# Reviewing a nanobody against a Pseudomonas phage tail assembly chaperone

The site on this Pseudomonas phage tail assembly chaperone posed a mixed chemical problem. It was mostly helical, with aromatic and aliphatic side chains lying among arginines, lysines and glutamates. A binder had to cover the nonpolar surface without burying charges that had no partner. Every structure and binding outcome here was computed, and none was measured in the lab.

Target sequence: MAKFTIAQDPTFTKKVKIPRIGRDPVEVGFTFKYRTQSEVADLISKWGKRRQEVAEKVGEPELVETVRARLDLEGSELLEIVEAWEFDDELCHASAVALCESVQGLFARISADYFDALKAERLGN

Starting nanobody (VHH): QVQLQESGGGLVQAGGSLRLSCTYSGQTFSFLFVGWFRQAPGKERETVATIALIIDLTQYADAVKGRFTISRDNAKDTVYLEMNSLKPEDTAVYYCASLYNPSSIGRASNWGQGTQVTVSS

Structure prediction before any mutation:
Amino acid sequence: MAKFTIAQDPTFTKKVKIPRIGRDPVEVGFTFKYRTQSEVADLISKWGKRRQEVAEKVGEPELVETVRARLDLEGSELLEIVEAWEFDDELCHASAVALCESVQGLFARISADYFDALKAERLGN
Amino acid sequence: QVQLQESGGGLVQAGGSLRLSCTYSGQTFSFLFVGWFRQAPGKERETVATIALIIDLTQYADAVKGRFTISRDNAKDTVYLEMNSLKPEDTAVYYCASLYNPSSIGRASNWGQGTQVTVSS
Repeated sequence: MAKFTIAQDPTFTKKVKIPRIGRDPVEVGFTFKYRTQSEVADLISKWGKRRQEVAEKVGEPELVETVRARLDLEGSELLEIVEAWEFDDELCHASAVALCESVQGLFARISADYFDALKAERLGN
Repeated sequence: QVQLQESGGGLVQAGGSLRLSCTYSGQTFSFLFVGWFRQAPGKERETVATIALIIDLTQYADAVKGRFTISRDNAKDTVYLEMNSLKPEDTAVYYCASLYNPSSIGRASNWGQGTQVTVSS
């Protein structure tokens, strides 16, 4: 009778600290998709290709067009790592974009926390 | 839009050490890697080392493995190249560049202006 398997659970949860203007940050639970090392490499390659393609198509845009294109990319990338969250908003592309737009640099922080959490010494935090 | 600035070049004796810095700013679509490249007089530009900005991944050219170390400090938007056991053949202009993919020298999206490293015998 096997008591353990090599396969990891398909998701894991972490609290993410969300800054708020003029108030204390809140900690919001996120359910993230587990990825193996090979799957992380594939994801990062996919993100690189997509980001390069969008940057090339946008050319020399107005500043606001550039910001919107970046947030659209970040919203899509957020959906690729997040399966569920504790916001009242339904998890979808529009709400993922809205979250990334609401706090400057938030996607960079969330994605860094996600990849760091996939390391063995960080699982279960 | 991305601006990269190298610093820390200079003249050093063979066997010596030098630390280069690359500070970047102005990114609109976040590149995922930074690379150090070098070009000696009369030679083509070659990859020295690359580092991912989000995950623990570095790559080195065979000629520098064990002697050079690439590292990053994301809080300062800076990537470093620590060069030890320098040889005259390491003499070159060193450039940093933003990358979406670490595997190709021709795919750098933006380049710095370069910093000269000269290793005397």

Residues are numbered sequentially along each chain, not by an antibody scheme. Each mutant was made from the best design so far, called the template, and compared with it.

In the starting model, the binder's CDR1 set Thr28, Phe29, Ser30, Leu32 and Phe33 against the target. CDR2 contributed Ile54, Ile55 and Asp56, while Tyr100 reached the site from CDR3.

## Thr28 to Leu and Phe29 to Leu

With Thr28 to Leu and Phe29 to Leu applied, predicted binding was reduced. In CDR1, Thr28 had rested on the target's Thr66, and Phe29 had lain against its Val54, Ala55, Ala69, Arg70 and Leu73. The mutant could not be placed reliably. Leucine may have covered that broad patch less well than a ring, though either change could have been responsible.

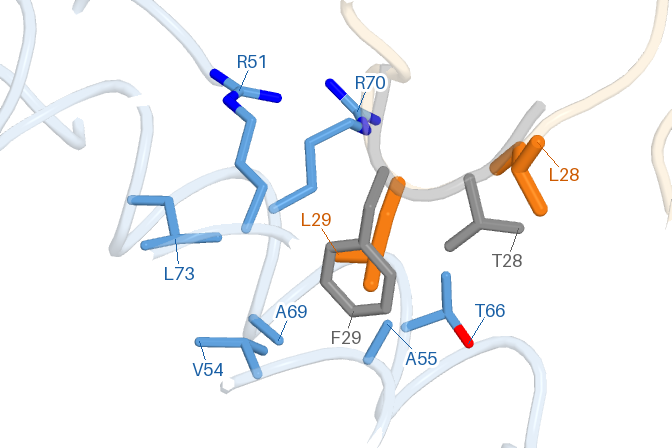
Phe29 to Leu and Thr28 to Leu near the target's Val54, Thr66, Arg70 and Leu73, with old side chains gray, new ones orange and target residues blue. Throughout, dashed lines are the polar contacts of just the one model drawn; the text follows the consensus of the predictions, so the two can differ.

## Ser30 to Lys and Asp56 to Glu

Introduced together, Ser30 to Lys and Asp56 to Glu were a predicted setback for binding. Ser30 had made a backbone hydrogen bond to the target's Arg51, and Asp56 a salt bridge to its Lys119. No trustworthy pose emerged. Lysine would have brought positive charge near an arginine, while glutamate kept the acid but lengthened its reach.

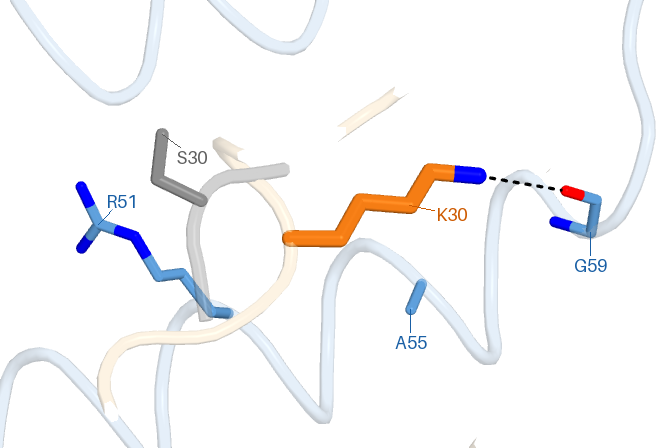
Ser30 to Lys beside the target's Arg51, Ala55 and Gly59.

## Leu32 to Asn and Asp56 to Tyr

The pairing of Leu32 to Asn and Asp56 to Tyr tended to worsen modelled binding. Leu32 had leaned on the target's Trp47, a nonpolar partner that a small amide would probably suit less well. Tyrosine also removed the charge that had paired with the target's Lys119. The mutant's placement was too uncertain to show which loss mattered.

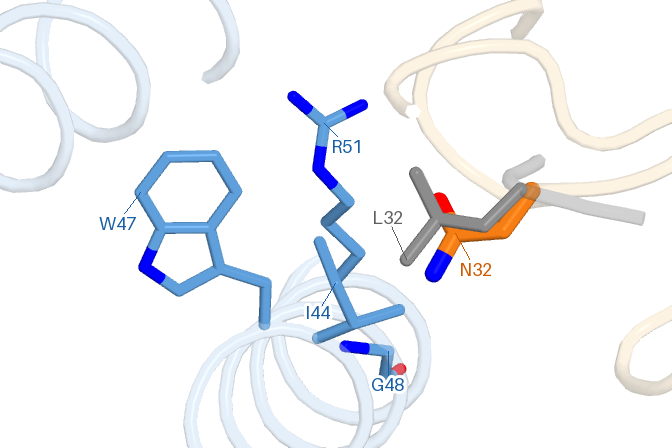
Leu32 to Asn near the target's Ile44, Trp47 and Arg51.

## Phe29 to Val and Leu32 to Glu

For Phe29 to Val and Leu32 to Glu, the model expected binding to fall, and it found no dependable pose. Valine offered much less surface to the patch around the target's Val54 and Leu73. Glutamate put a charge where leucine had met the target's Trp47. Both changes plausibly eroded CDR1's hydrophobic contact, and the starting design remained the template.

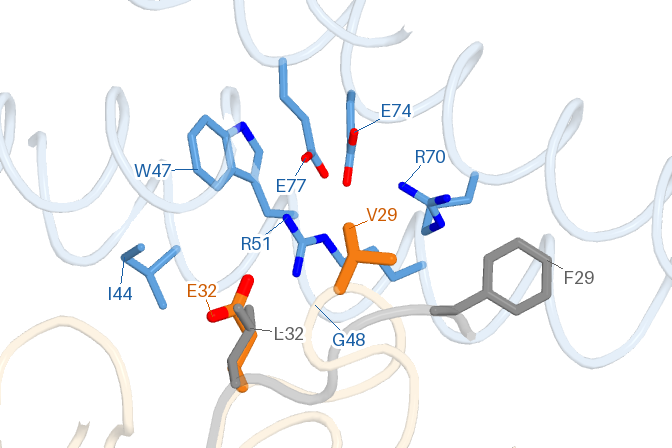
Phe29 to Val and Leu32 to Glu, laid onto the earlier pose, near the target's Trp47, Arg51, Arg70 and Glu74.

## Ile54 to Leu and Tyr100 to Phe

When Ile54 to Leu and Tyr100 to Phe were applied, predicted binding went up sharply. Ile54 had touched the target's Phe115, and Leu54 kept that contact while also reaching its Ile44. Phe100 lay on the target's Gly48, Arg51 and Gln52, just as tyrosine had. Leucine's different branching may have fitted the nonpolar patch better, but the changes were not separated. Both were carried into the new template.

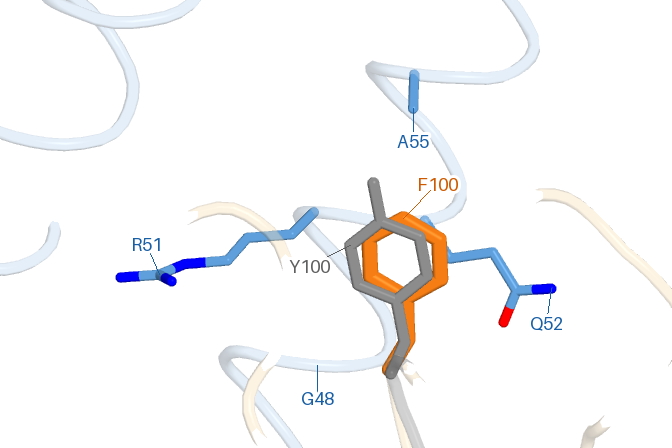
Tyr100 to Phe against the target's Gly48, Arg51, Gln52 and Ala55.

## Phe100 to Asn and Asn101 to Phe

Model output for Phe100 to Asn and Asn101 to Phe showed greatly impaired binding. The swap moved the ring one step along CDR3, away from the target's Gly48, Arg51 and Gln52 and into a position that had only grazed Gln52. The complex became uncertain. Glycine leaves room on a helix for a flat ring, and a ring next door apparently could not substitute.

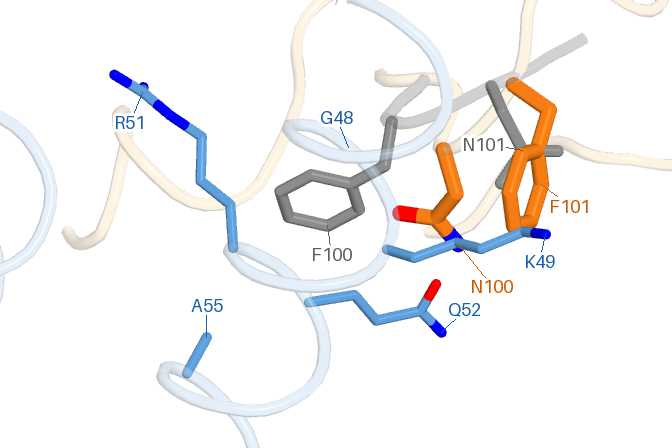
Phe100 to Asn and Asn101 to Phe near the target's Gly48, Lys49, Arg51 and Gln52.

## Leu32 to Arg and Leu54 to Val

With Leu32 to Arg and Leu54 to Val in place, binding was predicted to be much reduced. In this template, Leu32 contacted the target's Ile44, Trp47 and Arg51, and Leu54 spanned its Ile44 and Phe115. The mutant had no convincing pose. Arginine probably sat poorly beside a like charge, and the shorter valine may have left a gap.

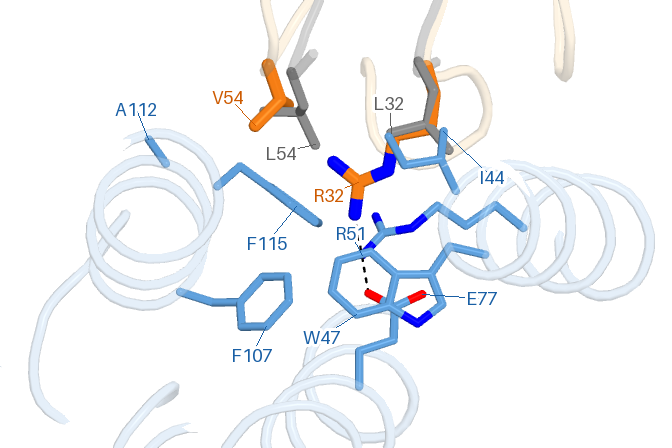
Leu32 to Arg and Leu54 to Val near the target's Ile44, Trp47, Arg51 and Phe115.

## Phe31 to Gly and Asn101 to Val

Phe31 to Gly and Asn101 to Val together were a setback for computed binding. Phe31 had only brushed the target's Arg51, and glycine made no consistent contact. Val101 settled on the target's Gly48, replacing asparagine's faint touch on Gln52. These contacts did not explain the decline, although glycine may have loosened CDR1.

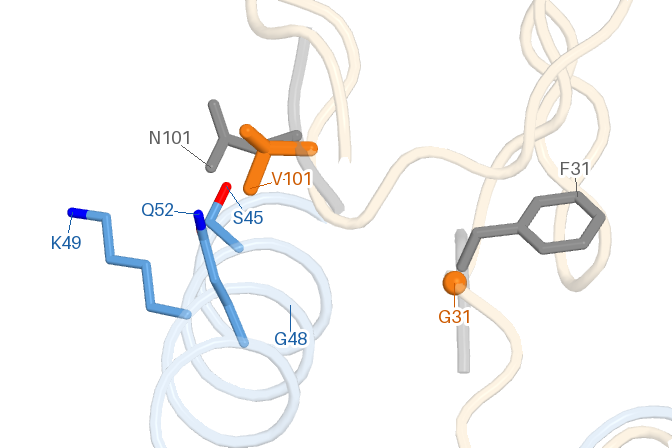
Asn101 to Val and Phe31 to Gly, with the target's Ser45, Gly48, Lys49 and Gln52.

## Ser104 to Gln and Arg107 to Tyr

Combining Ser104 to Gln with Arg107 to Tyr worsened modelled binding considerably. In CDR3, neither serine nor glutamine at 104 held a steady contact, and tyrosine lost Arg107's marginal contact with the target's Gln52. So small a difference did not account for the large drop. Loop shape or charge may have been involved.

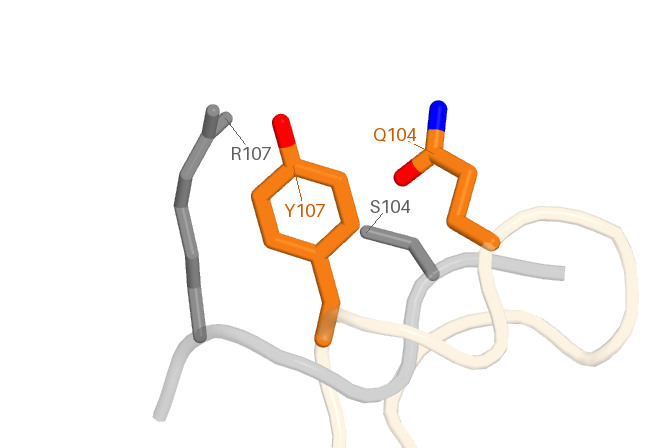
Arg107 to Tyr and Ser104 to Gln, with the old binder laid onto the new pose and no target residue close enough to draw.

## Phe29 to Asp and Phe100 to Asp

For Phe29 to Asp and Phe100 to Asp, the model expected binding to fall steeply. Phe29 had no stable target contact in this template, but Phe100 still covered the target's Gly48, Arg51 and Gln52. The mutant could not be positioned with confidence. Any attraction between aspartate and the target's arginines seemingly failed to repay the loss of the rings.

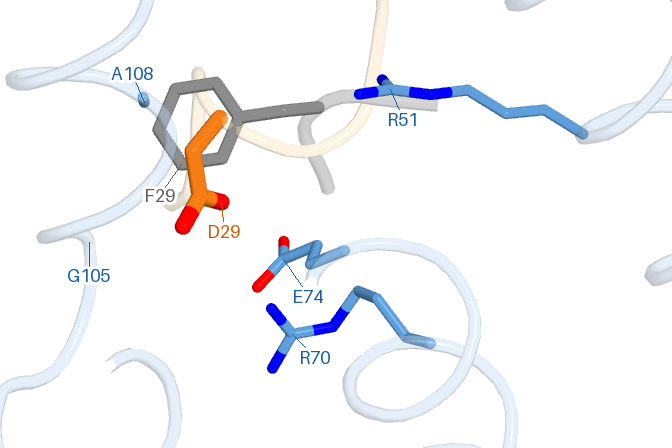
Phe29 to Asp near the target's Arg51, Arg70, Glu74 and Ala108.

## Leu54 to Asp and Ile55 to Leu

Once Leu54 to Asp and Ile55 to Leu were applied, predicted binding went far down. Both CDR2 residues had met the target's Phe115, with Leu54 also on its Ile44 and Ile55 on its Val40. No reliable arrangement was found. The cost of burying aspartate among these hydrocarbons was the likelier cause, though the milder change at 55 was not tested alone.

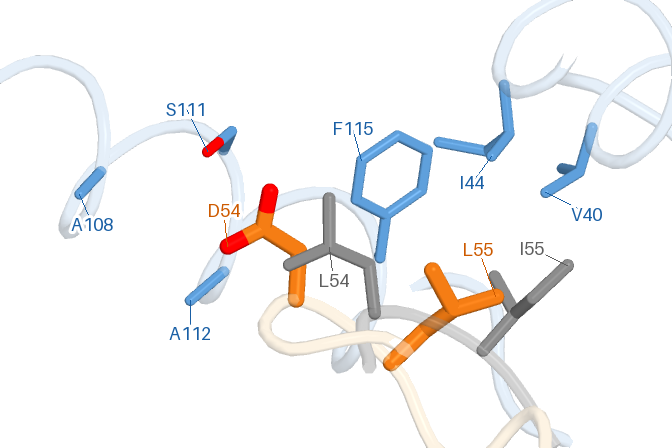
Leu54 to Asp and Ile55 to Leu beside the target's Val40, Ile44 and Phe115.

## Ser30 to Thr and Leu54 to Ile

The model's verdict on Ser30 to Thr and Leu54 to Ile was severely impaired binding. Threonine, like serine, only skimmed the target's Arg51. Ile54 kept the target's Ile44 and Phe115 and added its Trp47, while the binder's Gln27 gained contact with the target's Thr66. Added contacts could not explain a loss. The result fitted a preference for leucine at 54, but threonine might also have strained CDR1.

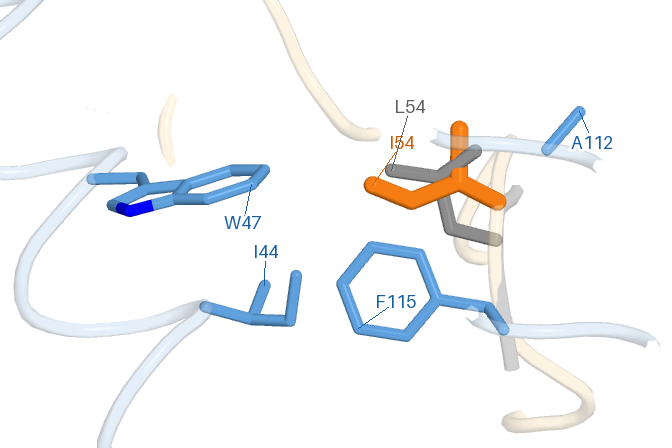
Leu54 to Ile among the target's Ile44, Trp47, Ala112 and Phe115.

## Leu32 to Pro and Leu54 to Ala

With Leu32 to Pro and Leu54 to Ala applied, expected binding was greatly reduced, and the pose was unresolved. Between them, the two leucines had covered the target's Ile44, Trp47, Arg51 and Phe115. Both replacements were nonpolar but smaller, suggesting that reach mattered as well as hydrophobicity. Proline could also have distorted the CDR1 backbone.

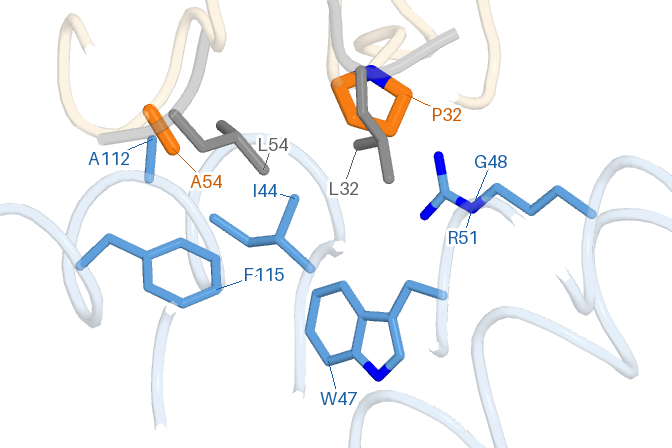
Leu32 to Pro and Leu54 to Ala near the target's Ile44, Trp47, Arg51 and Phe115.

## Phe31 to Leu and Asp56 to Tyr

Introduced into the template, Phe31 to Leu and Asp56 to Tyr were a major predicted setback. Phe31 and Asp56 had made only glancing contact with the target's Arg51 and Lys119, respectively, yet the mutant had no credible pose. Those contacts explained little. Phe31 may have supported its loop, or the acid may have helped through longer-range attraction.

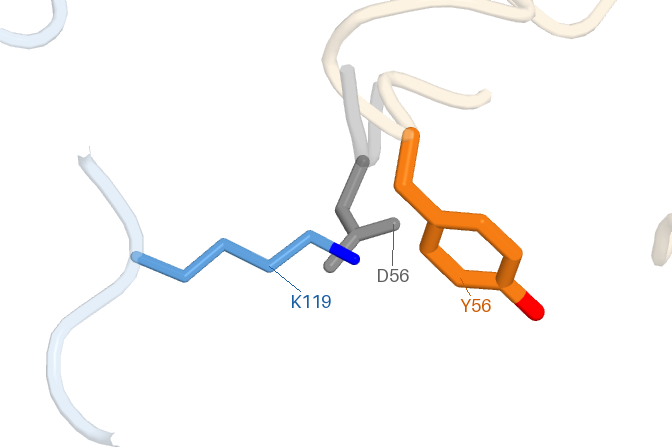
Asp56 to Tyr, laid onto the earlier pose, beside the target's Lys119.

## Thr28 to Met and Phe100 to Tyr

Taken together, Thr28 to Met and Phe100 to Tyr tended to improve modelled binding. Neither threonine nor methionine at 28 held a steady contact. Tyr100 kept the target's Gly48, Arg51 and Gln52 and added its Ala55. The pose shifted, bringing the binder's Ile55 onto the target's Ile44, while Ser104 and Arg107 gained backbone hydrogen bonds to the target's Gln52 and Glu56, respectively.

The benefit may have come from this reseating, and neither change could be credited alone. Both entered the template, which now had tyrosine back at 100 and still carried Leu54.

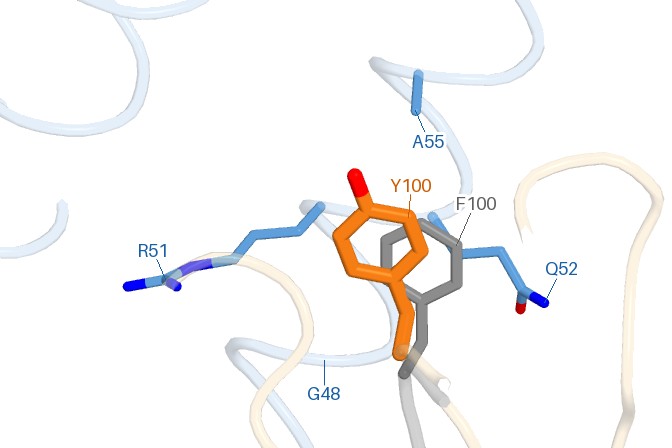
Phe100 to Tyr against the target's Gly48, Arg51, Gln52 and Ala55.

## Phe33 to Tyr and Asn101 to Gln

For Phe33 to Tyr and Asn101 to Gln, the model expected binding to fall. Phe33 had pressed against the target's Ile44, which Tyr33 scarcely reached. Gln101 hydrogen-bonded to the target's Gln52, where asparagine had only grazed Lys49 and Gln52.

The pose moved, and the binder's Phe29, Asp56 and Arg107 gained interactions with the target's Arg70, Lys119 and Gln52, respectively. However, Ile55 left the target's Ile44, and the backbone hydrogen bonds of Ser104 and Arg107 disappeared. The new contacts apparently did not offset these losses.

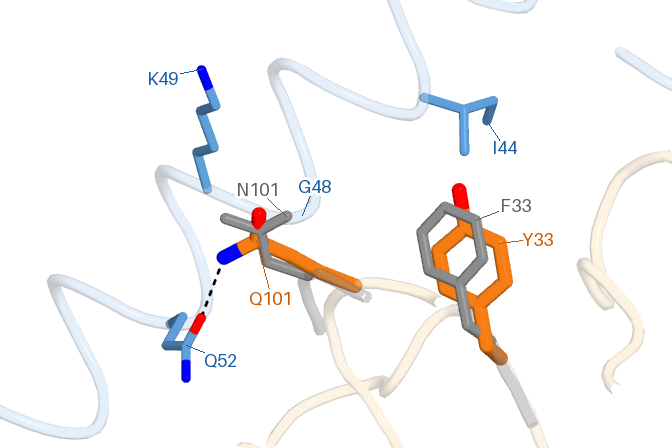
Asn101 to Gln and Phe33 to Tyr near the target's Ile44, Gly48, Lys49 and Gln52.

## Val34 to Ala and Gly106 to Asp

When Val34 to Ala and Gly106 to Asp were applied, predicted binding went up. Position 34 in CDR1 had no steady target contact before or after, and Asp106 in CDR3 lost glycine's light touch on the target's Gln52 and Glu56.

In the shifted pose, the binder's Met28 settled onto the target's Ala55, Val58 and Thr66. Phe29 gave up its backbone hydrogen bond to the target's Arg51 and its contact with Ala108, and Tyr100 left Ala55. The changes probably acted indirectly through loop shape, and both were kept.

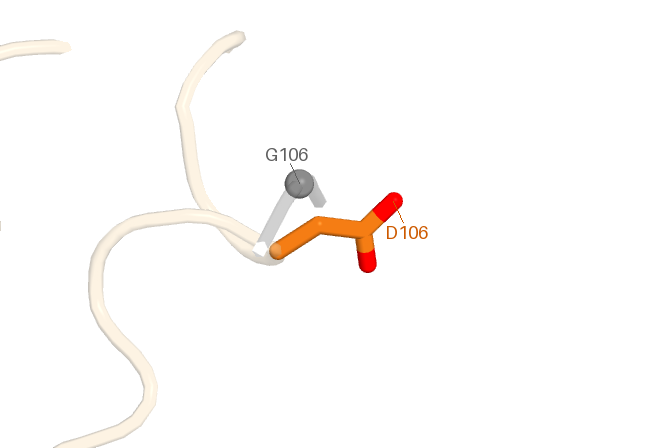
Gly106 to Asp, with the old binder laid onto the new pose and no target residue near enough to draw.

## What the predictions favor at this site

That last mutant was the best design overall, with a confidently modelled interface and far better predicted binding than the start. Its net changes were Thr28 to Met, Val34 to Ala, Ile54 to Leu and Gly106 to Asp.

Final nanobody: QVQLQESGGGLVQAGGSLRLSCTYSGQMFSFLFAGWFRQAPGKERETVATIALLIDLTQYADAVKGRFTISRDNAKDTVYLEMNSLKPEDTAVYYCASLYNPSSIDRASNWGQGTQVTVSS

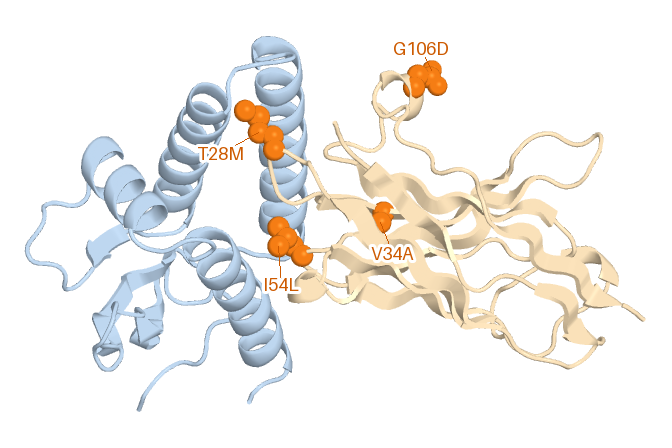
The final complex, with the target pale blue, the binder pale orange and side chains that differ from the start as orange spheres.

The predictions favored substantial nonpolar side chains over the target's Ile44, Trp47 and Phe115, supplied by the binder's Leu32, Phe33, Leu54 and Ile55. In the final model, CDR1's Met28 and Phe29 covered a further patch that included the target's Val54, Val58, Thr66 and Leu73. Binder position 100 suited an aromatic ring over the target's Gly48, Arg51 and Gln52, and both tyrosine and phenylalanine appeared in improved designs.

Polar partners completed the interface. The binder's Asp56 and Arg107 formed salt bridges with the target's Lys119 and Glu56, Ser104 hydrogen-bonded to its Gln52, and Ser30 made a backbone hydrogen bond to its Arg51.

Because changes came in pairs, the preferences at single positions remain inferences. The predictions argued for keeping Phe31, Asp56 and Arg107, even when their contacts looked faint. They argued against smaller or charged side chains at binder positions 29, 32 and 54, and against removing the ring at 100.